Designing a minibinder against a cyanobacterial DUF86 protein

The chemical problem at this site is that greasy and charged groups share one largely helical surface. Aromatic rings, methionine and leucines lie among arginines, lysines, serines and glycines, so a binder has to cover the nonpolar parts without stranding the polar ones. The target is a DUF86 domain-containing protein from Cyanophyceae, and the binder has 83 residues. All structures and outcomes here are computed, with no affinity measured.

Target sequence, possibly one domain of the protein: MNQHAEEIYKGLVKSGAIGSLKRDILLEAAVDVDYIVHIYSRIKTFSFEATSHTVDLTFQVVKDLCTKGLCNYAMWGDGPDSIERLQIADSQLYREISDYESLIFNRFLVTTELGDQWVLRYQTMIKEL

Starting binder: SELEKMKKDLETSDHPYALIKSIIEDLKIDDEEIKKEAEDIKENYKDDEEKMKELIWELIKKIMKNPEYRRRHKVMQKAFAEL

Predicted complex (target, then binder):
């Protein structure tokens, strides 16, 4: 990720926008998959600067969730409703996000067991509100 | 302090509207006056970032006067630390 995109990402983290986005991704991916095009579209609306760097920001969010073991990057498998969880290099992930329209609705995030546990803890905490 | 940190984050933010929108959403604020104030600040001061920050800070202070919103903010900070 280039240095300018990294600075934008850090600013969005400080504002709380990235935390809110990650929560929303996890809530969606735990119930149903969360498509890369949907995540890309949400990031695109954060600010004018975010629009200019949407690919880099989407890559960073997806990478962070996957590296932390909360989500897997995935595609549809051969059977009905089957999911194939992917393990691909960062360079390939970046290329696929850059070209997301060619893979539209066939690349998404899905929760891991750890991601499901985070969602359960979150839902418990918000019930106490 | 928590207010001092919030003020610092706002003052250094390149995304002041994203910041207040996240607070409103994350704290599950259902007060329609607060939500309207945030939208009015965006619409009326979109070309004056420093004035926008001043008004958002006043709105944050108004929000944080409510002890329930302070409690929610603390819970939310704990949840997001894992992300």
């Amino acid at each position: 990720m280039n240095q300018h995109a990294e600075e934008i990402y850090k600013g969005l983290v400080k504002s709380g926008a990235i935390g809110s986005l990650k929560r929303d991704i996890l809530l969606e991916a735990a119930v149903d998959v969360d498509y890369i095009v949907h995540i890309y579209s949400r990031i695109k609306t954060f600010s004018f600067e975010a629009t200019s760097h949407t690919v880099d920001l989407t890559f960073q969010v997806v990478k962070d969730l996957c590296t932390k073991g909360l989500c897997n990057y995935a595609m549809w498998g051969d059977g009905p409703d089957s999911i194939e969880r992917l393990q691909i290099a960062d360079s390939q992930l970046y290329r696929e996000i850059s070209d997301y329209e060619s893979l539209i609705f066939n690349r998404f995030l899905v929760t891991t067991e750890l991601g499901d546990q985070w969602v359960l803890r979150y839902q418990t905490m918000i019930k106490e509100l | 302090s928590e207010l001092e940190k919030m003020k610092k984050d706002l003052e250094t933010s390149d995304h002041p509207y994203a910041l207040i929108k996240s607070i409103i959403e994350d704290l599950k604020i259902d007060d329609e006056e607060i939500k309207k104030e945030a939208e009015d600040i965006k619409e009326n001061y979109k070309d004056d970032e420093e004035k926008m920050k001043e008004l958002i800070w006043e709105l944050i202070k108004k929000i944080m006067k409510n002890p329930e919103y302070r409690r929610r903010h603390k819970v939310m900070q704990k949840a997001f630390a894992e992300l």

The binder engages mainly through helix 2 and helix 5, with help from nearby loops. Every mutation is in the binder, and each variant is built on and compared with the best design so far.

V75I, in helix 5, is predicted to be tolerated, with no real gain. Isoleucine rests against the target's M125 and L129 just as valine does, so the extra carbon seems to find nothing new to cover. Valine stays.

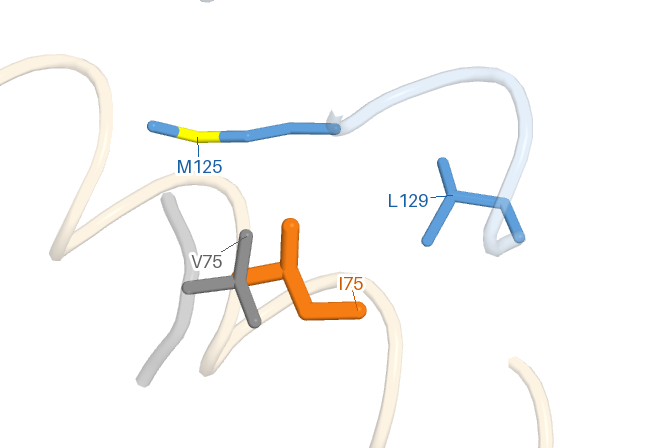
V75I beside target M125 and L129, with the old side chain gray, the new one orange and target residues blue. Each close-up shows one of several predicted models, with close polar atoms joined by dashes; only those that persist from model to model count as bonds in the text.

At the binder's C-terminus, L83F is expected to leave affinity about where it is. The ring keeps leucine's contacts with target K22, R23 and W118 and adds G19 and L26, but the residue's backbone hydrogen bonds to K22 and K68 disappear. Gains and losses may cancel, and leucine is kept.

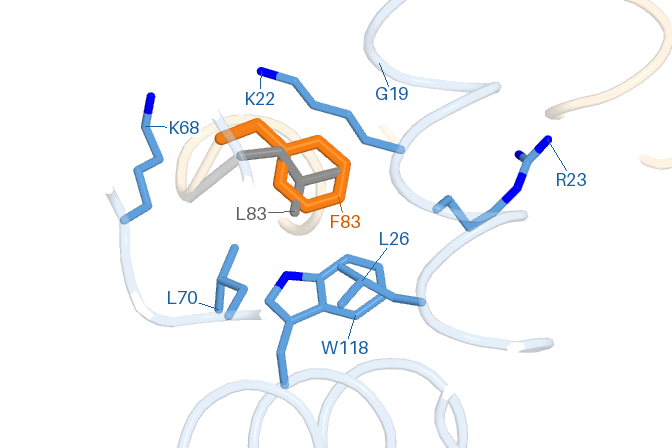
L83F with target G19, K22, R23, L26, K68 and W118.

The loop mutation H15M is also predicted to be neutral. Histidine lies against target G11 and L12 and hydrogen-bonds to S47, whereas methionine touches only L12. Those lost contacts apparently matter little, and the starting design stands.

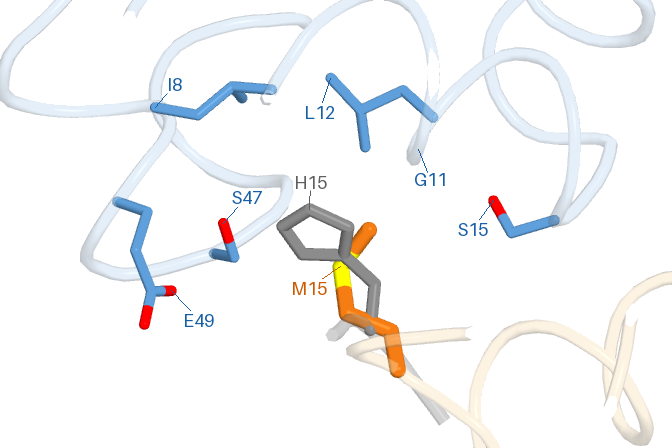
H15M near target G11, L12 and S47.

E82P, at the end of helix 5, is predicted to be tolerated. Proline still touches target W118 but gives up glutamate's hydrogen bond to it and the salt bridge with R121. New contacts elsewhere, with target M125 and L129, may compensate. The mutation is not carried forward.

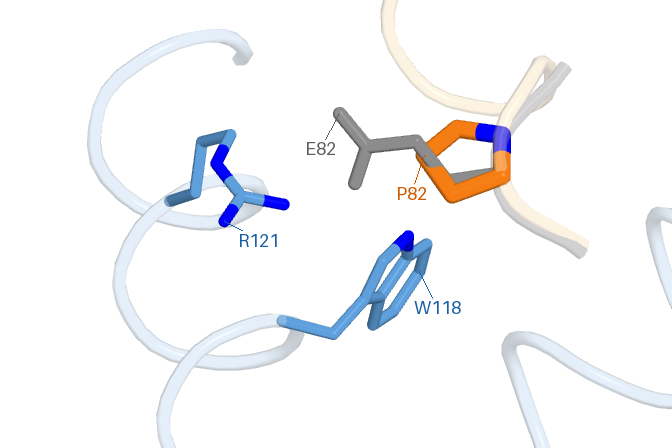
E82P next to target W118 and R121.

A79F, also in helix 5, is expected to enhance affinity greatly. Alanine only grazes target W118, Y122 and M125. Phenylalanine packs against all of them and R121, and its backbone now hydrogen-bonds to W118. The likely explanation is that the ring fills a mostly nonpolar space that a methyl group leaves empty. This becomes the best design so far.

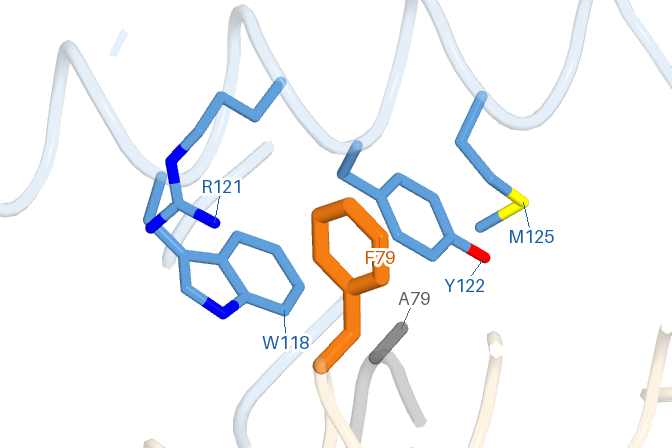
A79F among target W118, R121, Y122 and M125.

For H73Y, no appreciable change in affinity is predicted. Although this position is on helix 5 too, neither side chain makes lasting contact with the target, so histidine remains.

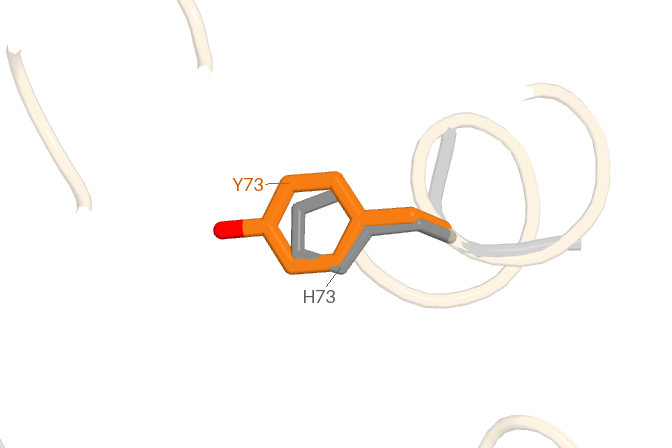
H73Y, with no target residue close enough to be drawn.

F80Q is predicted to be tolerated and no more. It trades phenylalanine's packing against target G19 and R23 for a hydrogen bond to R23. The variant is set aside, but it suggests that this helix 5 position does not need a ring.

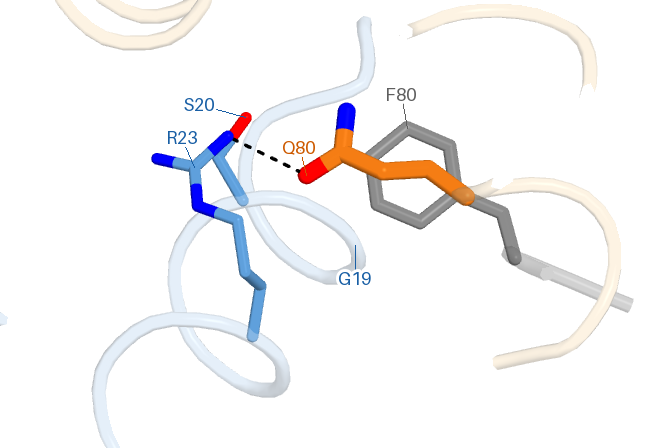
F80Q facing target G19, S20 and R23.

At the same position, F80K is predicted to be strongly advantageous. Lysine lies along target G16, G19 and S20, hydrogen-bonding to S20 and to the backbone of G16. Glycines leave the backbone accessible, which plausibly suits a long, slim side chain ending in a hydrogen-bond donor. Polarity alone seems insufficient, since glutamine brings no gain. K80 joins F79 in the best design so far.

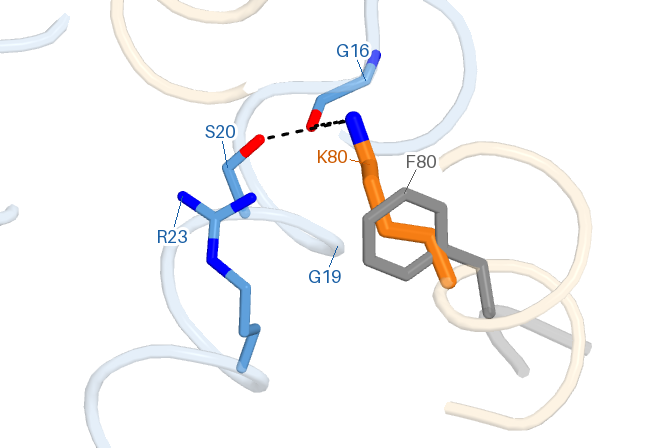
F80K with target G16, G19, S20 and R23.

Together, L19M and M76E are expected to enhance affinity. In helix 2, methionine touches target S15 just as leucine does. In helix 5, M76 lies against target R23 and Y122, while its replacement forms a salt bridge with R23 and both touches and hydrogen-bonds to Y122. Binder R72 also gains contact with target I126. A carboxylate suits an arginine and a tyrosine hydroxyl, but neither mutation is tested alone, so the credit belongs to the pair. Both are carried forward.

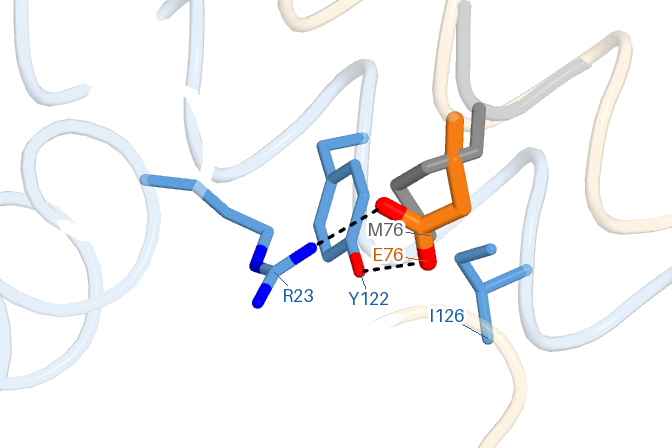
M76E near target R23, Y122 and I126.

R72I is predicted to make little difference. Arginine at this helix 5 position touches target I126 and L129, and isoleucine keeps only L129. Arginine's long stem seems to serve this nonpolar edge as well as a hydrophobic residue does, and it stays.

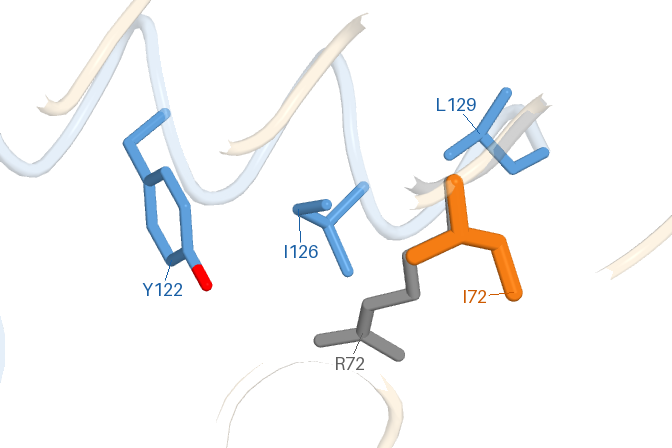
R72I beside target Y122, I126 and L129.

In helix 2, D26W is expected to reduce affinity sharply. Aspartate hydrogen-bonds to target S20 and pairs with the charge of R23. Tryptophan covers G19, S20 and R23 and makes a backbone hydrogen bond to R23, but loses aspartate's polar links. Binder K80 also loses its hydrogen bonds, as does the backbone of F79. The bulky ring probably disrupts a polar network worth more than the added packing, and D26 is retained.

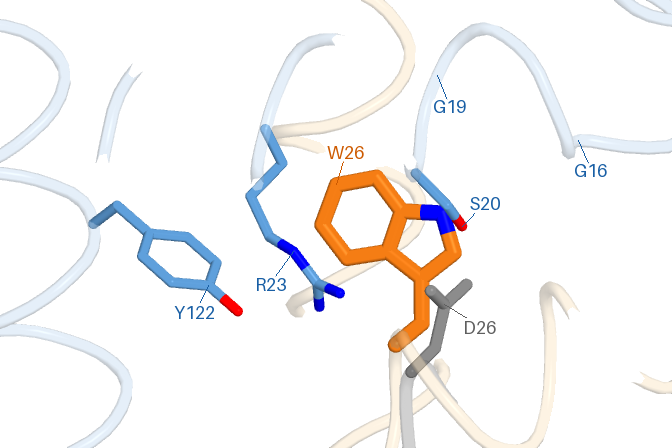
D26W with target G16, G19, S20 and R23.

F79M is predicted to be tolerated. Methionine loses touch with target M125 but preserves the packing on W118, R121 and Y122 and the backbone hydrogen bond to W118. Nonpolar bulk thus appears to matter more here than aromaticity. With nothing gained, F79 stays.

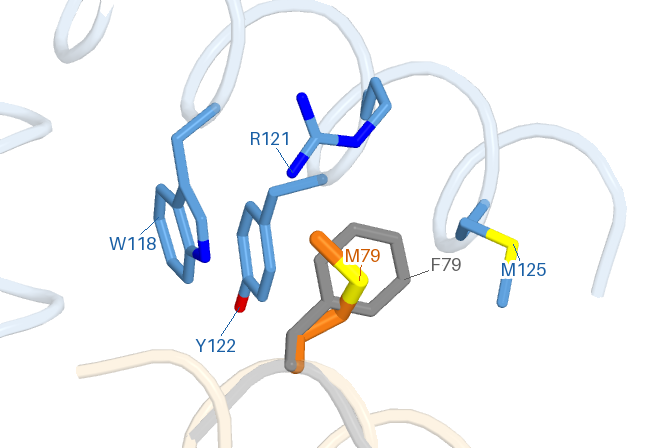
F79M among target W118, R121, Y122 and M125.

E76D is predicted to be severely damaging. Aspartate still makes the salt bridge to target R23 and the hydrogen bond to Y122, though it now packs against R23 instead of Y122. Meanwhile binder K80 loses its hold on target G16 and sits near the positive charge of R23. Perhaps the shorter acid keeps its partners only by distorting the surrounding arrangement. Glutamate is kept.

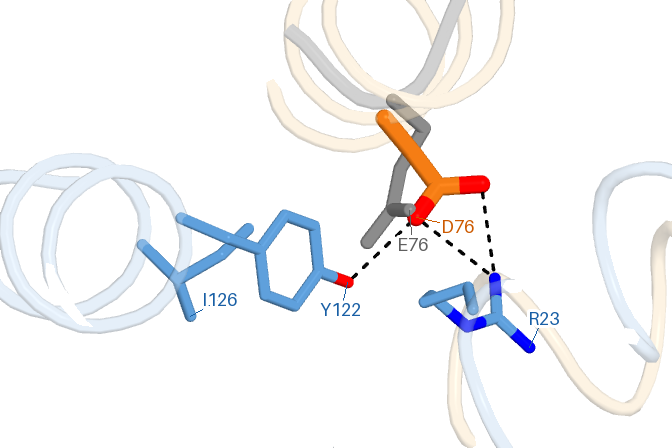
E76D near target R23, Y122 and I126.

Combining S22N with E82R is expected to reduce affinity substantially. In helix 2, serine's hydrogen bond to the backbone of target S15 gives way to asparagine's bonds to S20 and the G16 backbone, plus packing on S15 and G16. At position 82, arginine loses glutamate's contacts with target W118 and replaces the R121 salt bridge with like charges side by side. Binder K80 also ends up near target R23. Repulsion is a plausible cause, since proline at 82 loses the bridge harmlessly in an earlier design, but the two mutations are not separated. Neither is adopted.

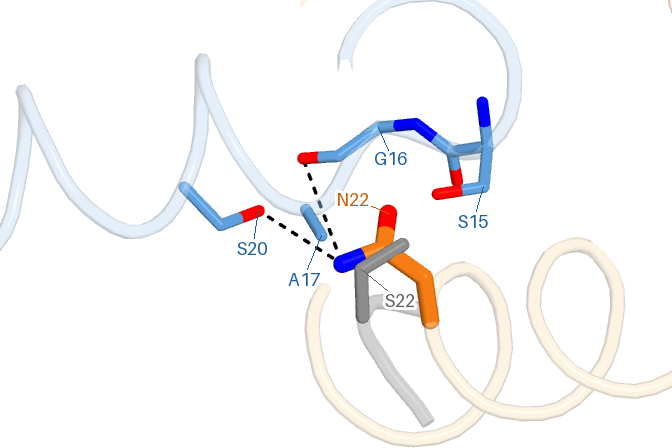
S22N beside target S15, G16, A17 and S20.

With F79W, the prediction is reduced affinity. Tryptophan touches target W118, R121, Y122 and M125 as phenylalanine does, but the backbone hydrogen bond to W118 is gone. Binder E82 also loses its packing on W118, and binder K80 its packing on G16. The larger ring may not seat without shifting the helix, so the best design so far is unchanged.

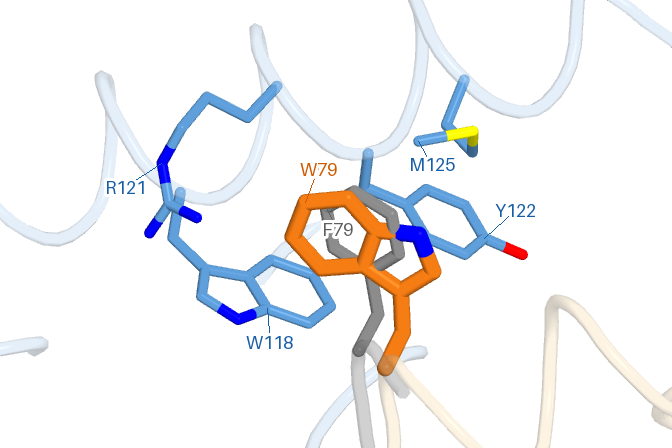
F79W among target W118, R121, Y122 and M125.

F79H is likewise predicted to be damaging. Histidine reaches only target Y122 and M125, losing the packing on W118 and R121 along with the backbone hydrogen bond. It is probably too small and polar for this space, and phenylalanine remains.

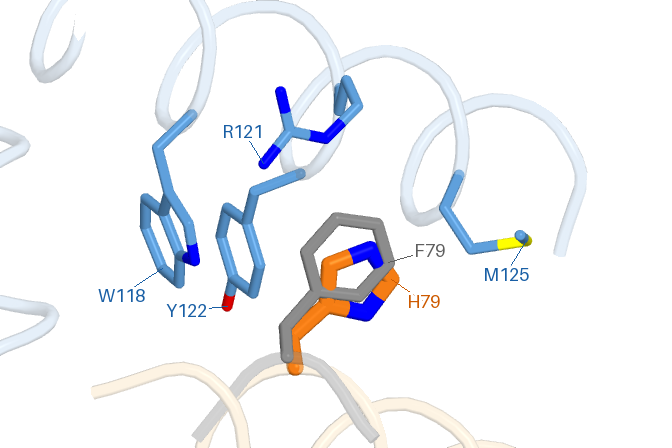
F79H with target W118, R121, Y122 and M125.

The best design overall carries L19M, M76E, A79F and F80K. It is predicted to bind far better than the starting design, and its interface is modelled with confidence.

Final binder: SELEKMKKDLETSDHPYAMIKSIIEDLKIDDEEIKKEAEDIKENYKDDEEKMKELIWELIKKIMKNPEYRRRHKVEQKFKAEL

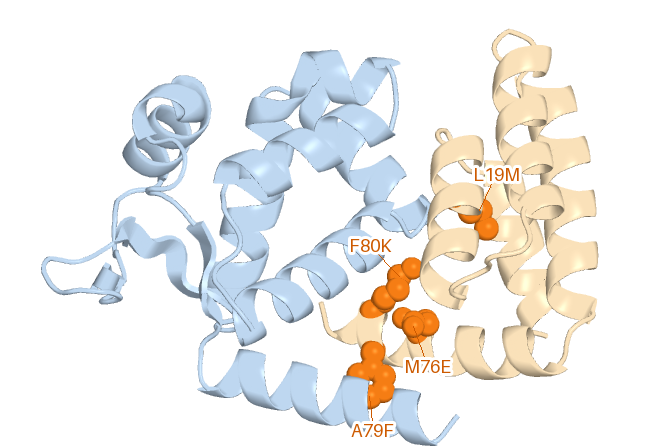
The whole final complex, with the target pale blue, the binder pale orange and side chains that differ from the start as orange spheres.

For this target, the predictions favor a nonpolar anchor beside a closely fitted polar network. Binder position 79 needs a fairly large hydrophobic side chain, phenylalanine or methionine, against target W118, R121 and Y122. Alanine, histidine and tryptophan all fare worse there. At position 80, lysine is favored, reaching target S20 and the G16 backbone. Around target R23, the preferred arrangement is aspartate at binder position 26 and glutamate at 76, the latter also bonding to Y122 and adopted together with M19.

Binder positions 15, 72, 73, 75 and 83 accept the substitutions tried without benefiting. The predictions argue against a bulky ring at 26, a shorter acid at 76 and, less certainly, a positive charge at 82 beside target R121.